# Reading a minibinder interface on an Rrf2 family regulator

The target is a BadM/Rrf2 family transcriptional regulator, one of a group of bacterial DNA-binding proteins.

Target sequence: MKLTRYTDYALRVIIYLGSRDDGLSSIAEISALYDISRNNLMKVVQDLAHLGYVEAIRGRSGGIRLGRPARDINLGTLIRHTEKNQKLVDCTQCVIAPVCGLPGVLSEATRAFFAVLDKYTLADLLVQRRHFNDLLIFSDQ

The site is mostly helical, with an adjoining strand and loop. It mixes nonpolar residues (I27, M42, V45, A49, A56) with polar ones (N39, Q46) and positively charged ones (R38, K43, R58, R60). The binder is a 66-residue minibinder that meets this surface with its first two helices and the loop after them.

Starting design: DHFFSKKKVRAMKAEMRELAREYLEDDPDADIEKIFNLLFFYFGVAEEERPEFREIFDEVLDEVLA

Co-folded model of the target and the binder:
């Protein structure tokens, strides 16, 4: 199972913003950090702001930050939003779809996948990432 | 009647030109208003500054499409 590039970018943005102190960040700095084009990130960040995961503060001293506390960002909910139109199988063009049990089995697998993600928040990831960052602090030169 | 200094306008135009060119190379038939809205968001411009930002955007887009 492969998550979309859009979801990958959204997770990178959210994790980055969640790992910062109460400061403002820019799309440009995230673009430079991950080597992701500004155009691709601005589309993702705009959507995340519309959904309330990111707060965009306009003006001279503006920037972006998490739009809600990390403990209130459920990973299952977030990934459902970023994968909204994604299905594991496109049965509209499958010749055997009327008699195939595959969509039902894959639907069960998808539900199990999200049932696991529903147990975690961004805050849960940041605790684990903080330990990882402590190991890598010396390489942030 | 302007919100942006001449220095700020020059810097905005330079970056905006790069972003608009890149966007149009990737999607040549892109909706111009969609590009405007993304750049308006990207630059974090205040709503009261929208008319001046629009003037700057129109100038840049004319250059890019020329």
């Amino acid at each position: 199972m492969k998550l979309t590039r859009y979801t990958d970018y959204a997770l990178r943005v959210i994790i980055y913003l969640g790992s910062r102190d109460d400061g403002l960040s820019s799309i440009a700095e995230i673009s430079a950090l991950y080597d992701i084009s500004r155009n691709n990130l601005m589309k993702v960040v705009q959507d995340l702001a519309h959904l309330g995961y990111v707060e965009a503060i306009r003006g001279r001293s503006g920037g972006i930050r998490l739009g809600r506390p990390a403990r209130d960002i459920n990973l299952g909910t977030l990934i459902r939003h970023t994968e909204k139109n994604q299905k594991l199988v496109d049965c509209t063009q499958c010749v055997i779809a009327p008699v195939c049990g595959l969509p039902g089995v894959l639907s069960e697998a998808t539900r199990a996948f999200f049932a696991v993600l529903d147990k975690y928040t961004l805050a849960d990831l940041l605790v684990q990432r903080r330990h990882f960052n402590d190991l890598l602090i010396f390489s942030d030169q | 009647d302007h919100f942006f200094s001449k220095k700020k306008v020059r810097a905005m135009k330079a970056e905006m030109r790069e972003l608009a060119r890149e966007y149009l190379e990737d999607d040549p038939d892109a909706d111009i208003e969609k590009i405007f809205n993304l750049l308006f968001f990207y630059f974090g411009v205040a709503e009261e500054e929208r008319p001046e930002f629009r003037e700057i955007f129109d100038e840049v887009l004319d250059e890019v499409l020329a």

Every structure and outcome here is a model's prediction, not an experimental result. Each trial mutates the best design so far, called the template, and is compared with it.

## Trial 1: K8→E

Binder K8, in helix 1, has no steady contact with the target. What K8→E produces is tighter predicted binding.

The glutamate forms a salt bridge with target R60. Reversing the charge probably helps by giving that arginine a partner where a lysine would tend to repel it. E8 joins the template.

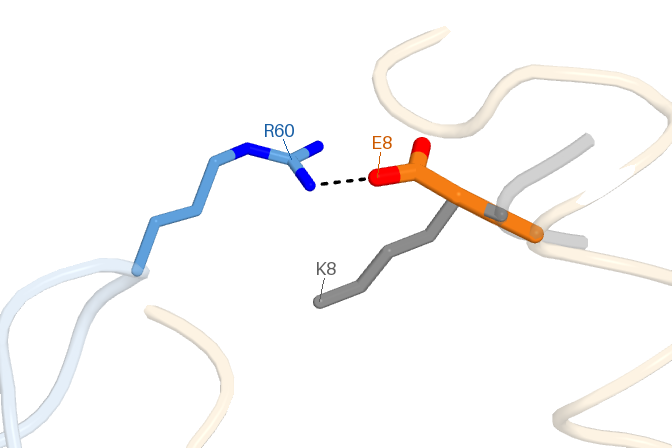
K8→E beside target R60, with the old side chain in gray, the new one in orange and the target's residues in blue. Throughout, dashed lines are the polar contacts of just the one model drawn; some don't hold up in repeat predictions, and the text doesn't count them.

## Trial 2: G44→A and V45→S

In the loop after helix 2, binder G44 shares a backbone-to-backbone hydrogen bond with target G59, and binder V45 has a backbone hydrogen bond to target R58. Placing G44→A and V45→S in this region is predicted to strongly disfavor binding.

The variant cannot be placed reliably on the target. The loop may need a backbone shape that only glycine adopts easily, though either mutation could be responsible. Neither is kept.

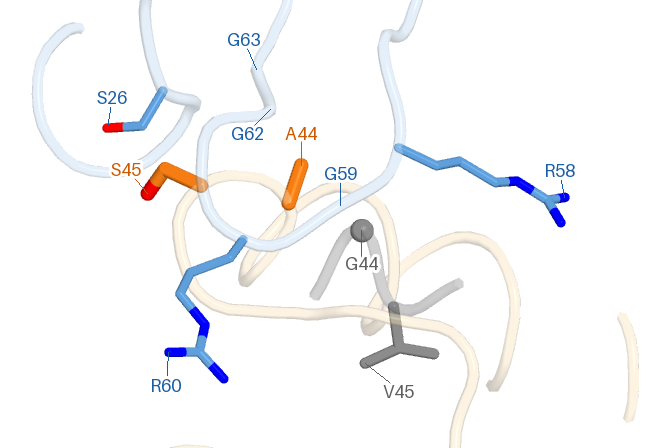
G44→A and V45→S near target R58, G59 and R60.

## Trial 3: F41→L

Binder F41, in helix 2, nestles against target I27, V45, Q46, A49 and A56. F41→L is a predicted loss for binding.

Leucine reaches only target V45 and Q46. It seems unable to fill the space the ring occupies, and new packing elsewhere (binder Y23 on target N39, binder Y42 on target A28) does not compensate. F41 stays.

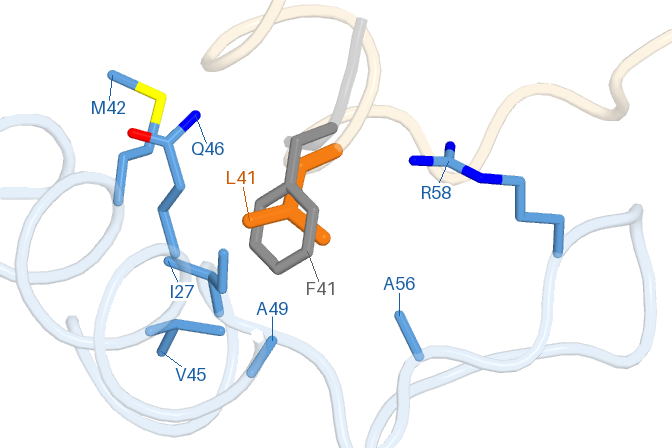
F41→L among target I27, V45, Q46, A49 and A56.

## Trial 4: L38→V

Binder L38, in helix 2, lies against target M42, K43 and Q46. The L38→V variant is expected to be a much weaker binder than the template.

Valine keeps only the contact with target M42, which binder L19 now loses. Binder N37 gains a backbone hydrogen bond to target Q46, but the shorter side chain probably loosens the packing between the proteins. L38 stays.

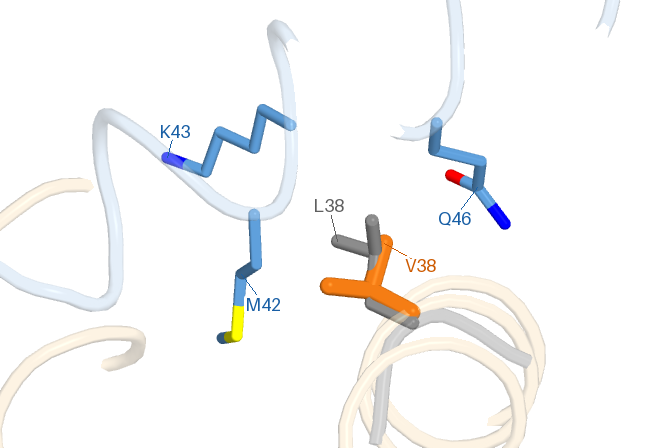
L38→V beside target M42, K43 and Q46.

## Trial 5: G44→A and V45→K

Binder G44 and V45 tie the loop to target G59 and R58 through backbone hydrogen bonds. G44→A with V45→K: a far worse binder, by prediction.

No dependable bound arrangement emerges, and the template stands. G44→A is shared with trial 2, which makes it a suspect, but it is not tested alone, and a lysine near target R58 could carry its own cost.

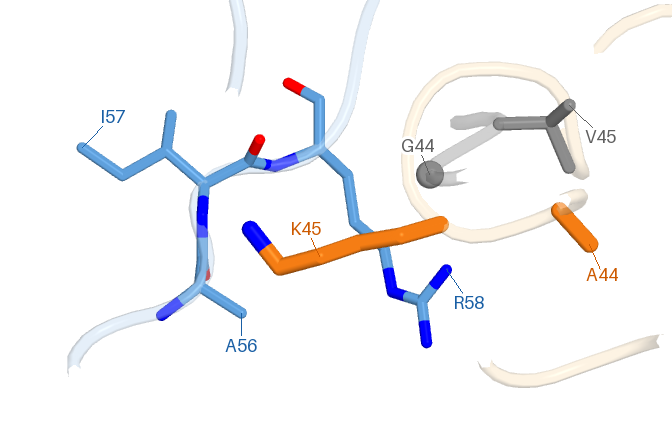
G44→A and V45→K, laid onto the template's pose, near target A56, I57 and R58.

## Trial 6: F40→D

Binder F40, in helix 2, rests against target R58 and makes a backbone hydrogen bond to it. Binding-wise, the F40→D variant is predicted to be improved.

Aspartate forms a salt bridge with target R58. Pairing with the arginine's charge appears to be worth more than covering it with a ring, even though binder R50 now brings a like charge close by. D40 joins the template.

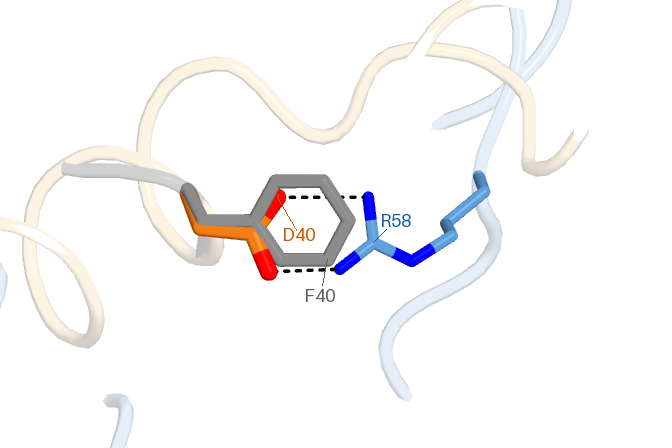
F40→D beside target R58.

## Trial 7: F41→N

The ring of binder F41 covers the largely nonpolar patch of target I27, V45, Q46, A49 and A56. What F41→N produces is weaker computed binding.

Asparagine only grazes target Q46 and R58. A small amide probably leaves most of the patch uncovered, and the template keeps F41.

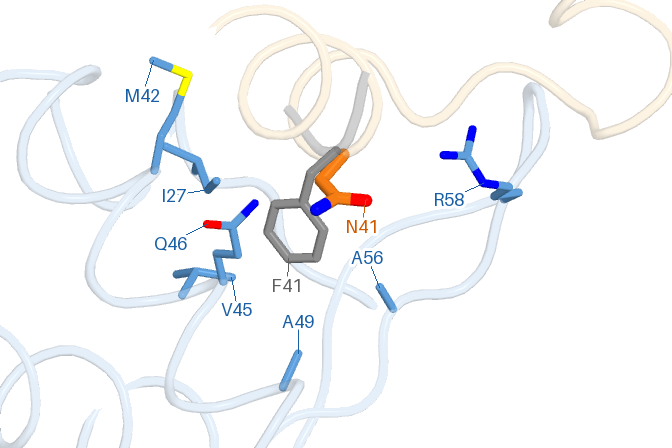
F41→N with target I27, V45, Q46, A56 and R58.

## Trial 8: D40→E and F41→M

Binder D40 pairs with target R58, while its neighbor F41 spans the patch around target V45. Together, D40→E and F41→M in helix 2 are predicted to strongly disfavor binding.

Glutamate keeps the salt bridge. Methionine touches target M42, V45 and Q46 but misses I27, A49 and A56. Binder E22 also loses its packing against target N39, and binder E47 its salt bridge with target R58. Losing the ring is a plausible cause, although the longer acid may contribute. Both mutations are dropped.

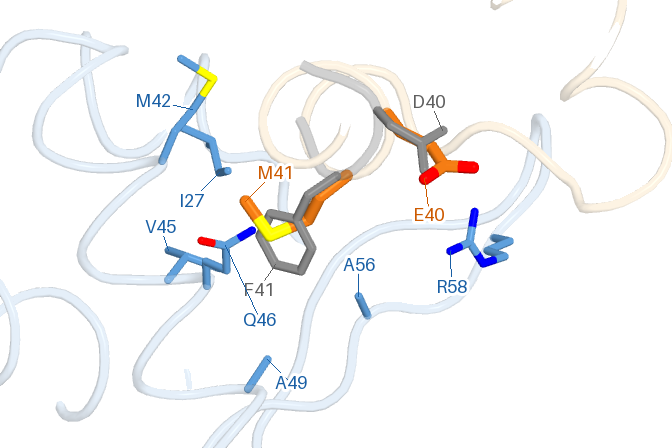
D40→E and F41→M with target I27, M42, V45, Q46 and R58.

## Trial 9: F41→V

Binder F41 reaches from the target's helical residues across to its strand at A56. F41→V is a large predicted loss for binding.

The variant has no convincing placement on the target, so there are no contacts to interpret. Valine is short and its branching suits helices poorly, either of which might matter. F41 remains.

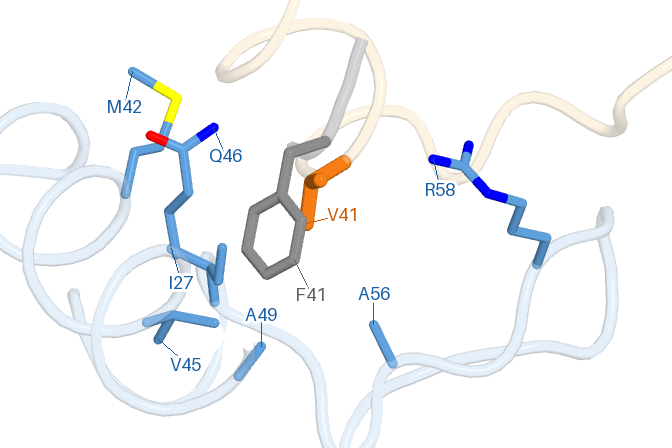
F41→V among target I27, V45, Q46, A49 and A56.

## Trial 10: E8→R and F41→Y

Binder E8 forms a salt bridge with target R60, and binder F41 sits in the patch lined by target I27, V45 and A56. The variant with E8→R and F41→Y is modelled as a much weaker binder than the template.

Its position on the target is uncertain. Arginine could repel target R60, and the tyrosine hydroxyl could crowd the patch, but the effects cannot be separated. Neither mutation is kept.

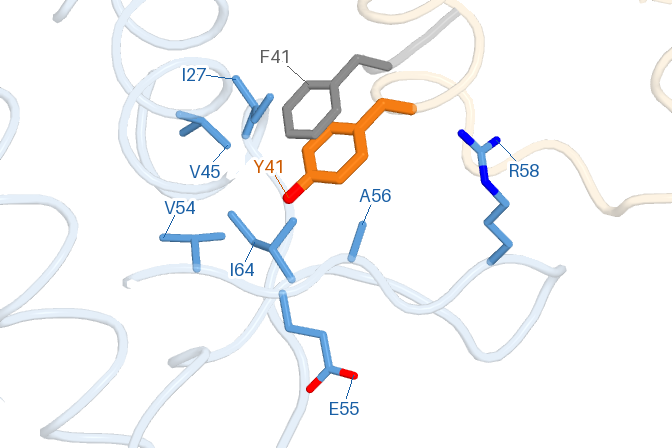
F41→Y with target I27, V45, V54, A56 and I64.

## Trial 11: V45→I

Binder V45, in the loop, has a backbone hydrogen bond to target R58. V45→I: a worse binder in the prediction.

That bond survives, and binder D40 gains a backbone hydrogen bond to the same arginine. However, binder E47 and E49 lose their salt bridges with target R58 and R60, respectively. The extra bulk may shift this stretch of the binder. The template keeps valine.

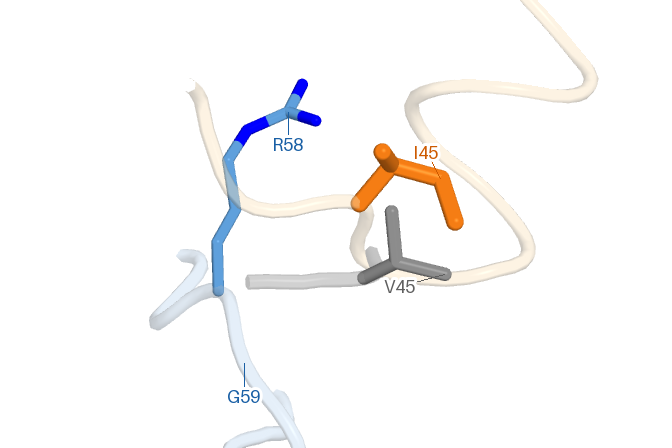
V45→I beside target R58 and G59.

## Trial 12: Y23→Q and L39→Y

Binder Y23, in helix 1, leans on target K43, and binder L39, in helix 2, on target M42. Binding-wise, the variant with Y23→Q and L39→Y is computed to be improved.

Glutamine hydrogen-bonds to target K43, while the new tyrosine stays against target M42 and adds a hydrogen bond to target N39. Binder L19 gains packing against that asparagine as binder E22 loses it. The hydrogen bonds probably suit this polar part of the site, though neither mutation can be credited alone. Both join the template.

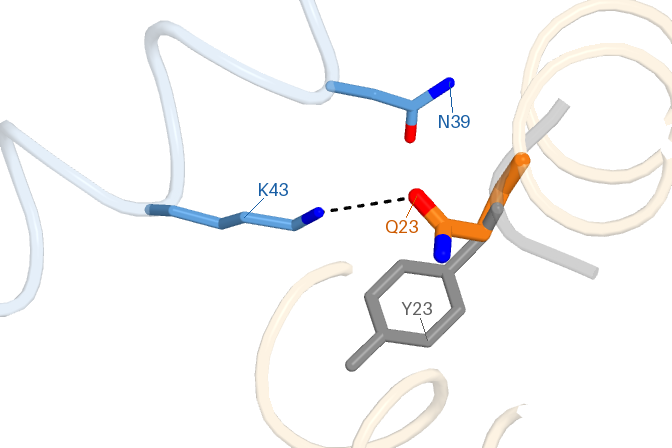
Y23→Q beside target N39 and K43.

## Trial 13: D27→E

Binder D27 sits in the loop after helix 1, with no lasting target contact. What D27→E produces is much weaker predicted binding.

Glutamate gains a salt bridge with target K43, but target N39 loses both its packing with binder L19 and its hydrogen bond with binder Y39. The new pairing may draw the binder away from a better fit. D27 stays.

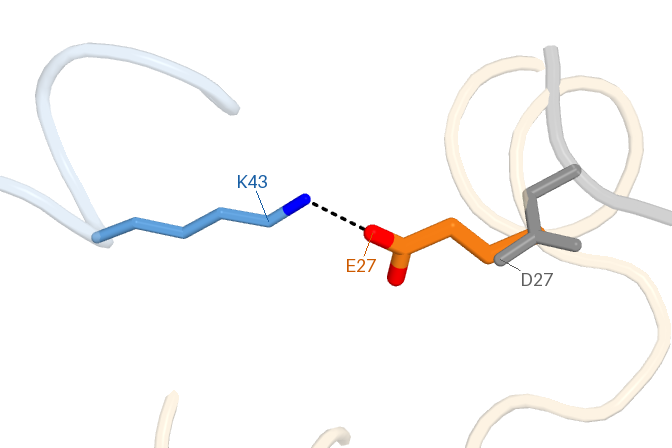
D27→E beside target K43.

## Trial 14: E18→D

Binder E18, in helix 1, forms a salt bridge with target R38. E18→D in this part of the interface has a roughly neutral influence on predicted binding.

The shorter acid makes no consistent contact with the target. The bridge therefore looks dispensable, perhaps because binder E15 also pairs with target R38. The template keeps E18.

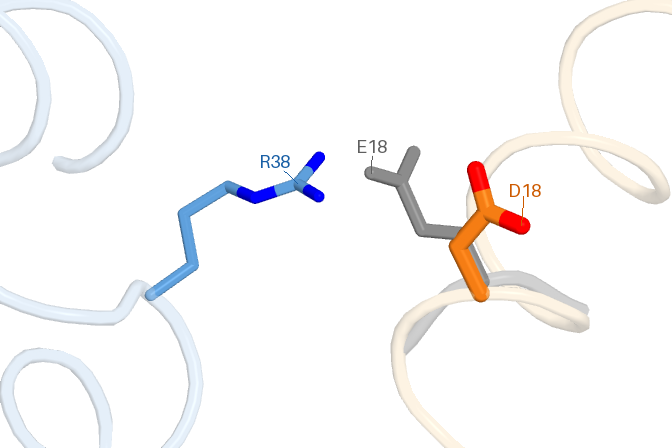
E18→D beside target R38.

## Trial 15: R50→I

Binder R50, in helix 3, holds its positive charge close to that of target R58. R50→I is predicted to be about binding-neutral.

Isoleucine removes the like charge and settles against the target arginine. That sounds favorable, and the contacts do not explain why it makes so little difference. R50 stays.

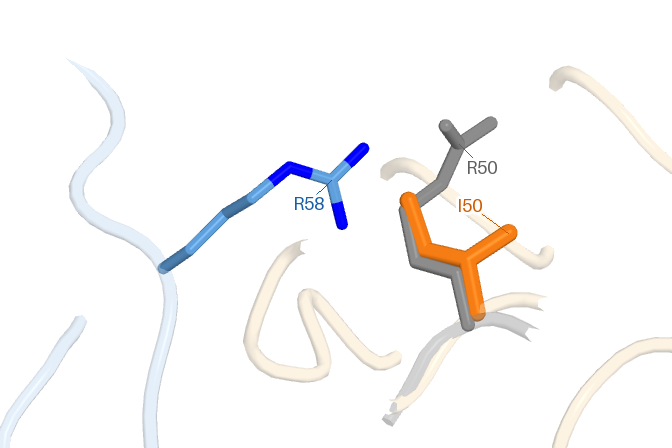
R50→I beside target R58.

## Trial 16: Y42→F

Binder Y42, in helix 2, presses against target I27, R38 and M42. The Y42→F variant is expected to be a far weaker binder than the template.

The ring still meets target I27 and M42, but contact with target R38 is gone. Only the hydroxyl has been removed, which suggests that this polar tip matters for seating the residue against the arginine. Y42 is retained.

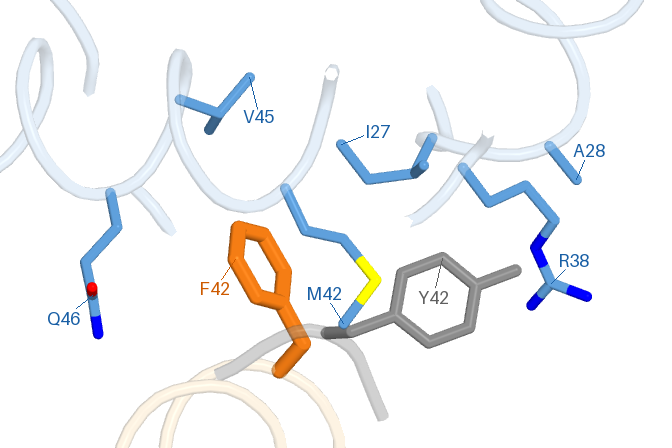
Y42→F among target I27, A28, R38 and M42.

## Trial 17: A46→Y

Binder A46, in the loop after helix 2, just brushes target R58 and G59. A46→Y: a worse binder, as modelled.

Tyrosine lies more fully against both residues, and binder R50 is no longer close to target R58. These apparently helpful changes do not account for the result. A46 stays.

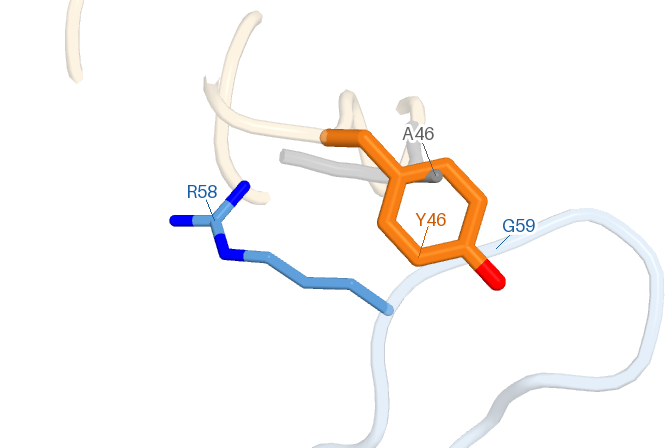
A46→Y beside target R58 and G59.

## Trial 18: E8→W and E18→Q

In helix 1, binder E8 and E18 form salt bridges with target R60 and R38, respectively. Binding-wise, the variant with E8→W and E18→Q is predicted to be impaired.

Tryptophan finds no stable partner, and glutamine only skims target R38. Since losing the E18 bridge costs little in trial 14, the change at binder position 8 is the likelier cause, though it is not isolated here. Neither mutation is kept.

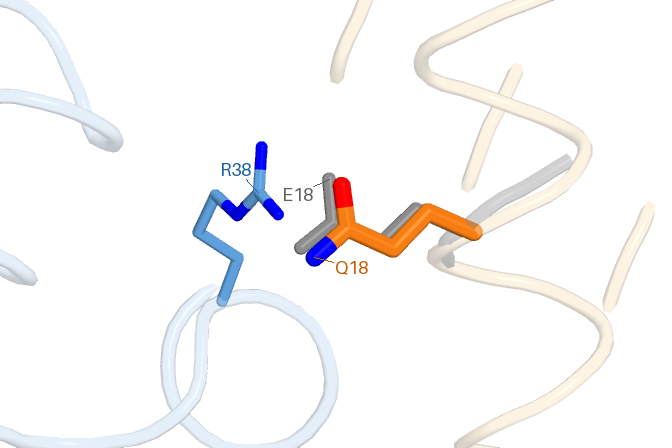
E18→Q beside target R38.

## Trial 19: F41→W

Binder F41 fits against target I27, V45, Q46, A49 and A56. What F41→W produces is far weaker predicted binding.

Tryptophan keeps most of these neighbors, trading target A49 for M42. Binder F4 gains contact with target R60, but binder Y42 loses contact with target R38, as it does in trial 16. The larger ring may disturb the tyrosine next to it. F41 stays.

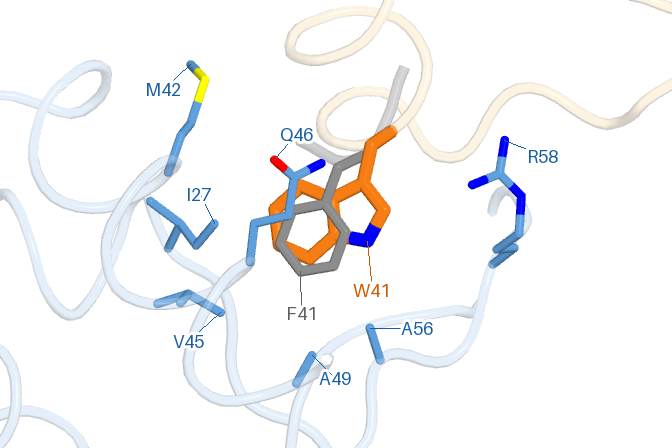
F41→W among target I27, M42, V45, Q46, A49 and A56.

## The best design

The top-ranked variant is the template from trial 12, which carries K8→E, Y23→Q, L39→Y and F40→D. It is predicted to bind far better than the starting design, and its interface is modelled with confidence.

Final sequence: DHFFSKKEVRAMKAEMRELAREQLEDDPDADIEKIFNLYDFYFGVAEEERPEFREIFDEVLDEVLA

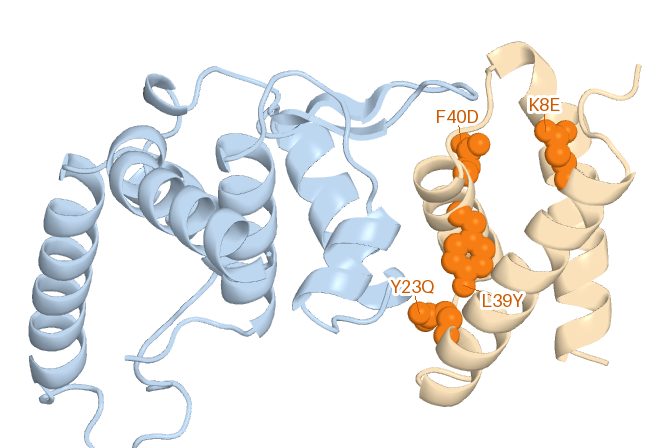
The whole final complex, with the target in pale blue, the binder in pale orange and the side chains that differ from the start as orange spheres.

## What this target wants from a binder

The predictions favor a closely fitted core on binder helix 2. Position 41 does best with phenylalanine over target I27, V45, A49 and A56. Smaller and larger replacements both fare worse, suggesting that shape matters as well as nonpolar character. Binder position 38 favors leucine over the shorter valine, and position 42 favors tyrosine, hydroxyl included, against target R38.

Around that core, the predictions favor acids facing the target's loop arginines: binder E8 for target R60, and binder D40 for target R58. Binder Q23 and Y39 are favored as a pair, offering hydrogen bonds to target K43 and N39. Binder positions 18 and 50 look more forgiving, accepting aspartate and isoleucine, respectively.

The binder loop along target R58 and G59 is predicted to do best with G44, V45 and A46, so avoid adding bulk there or disturbing its backbone hydrogen bonds. Also avoid judging a mutation by its new contact alone: D27→E adds a salt bridge and A46→Y adds packing, yet both weaken predicted binding.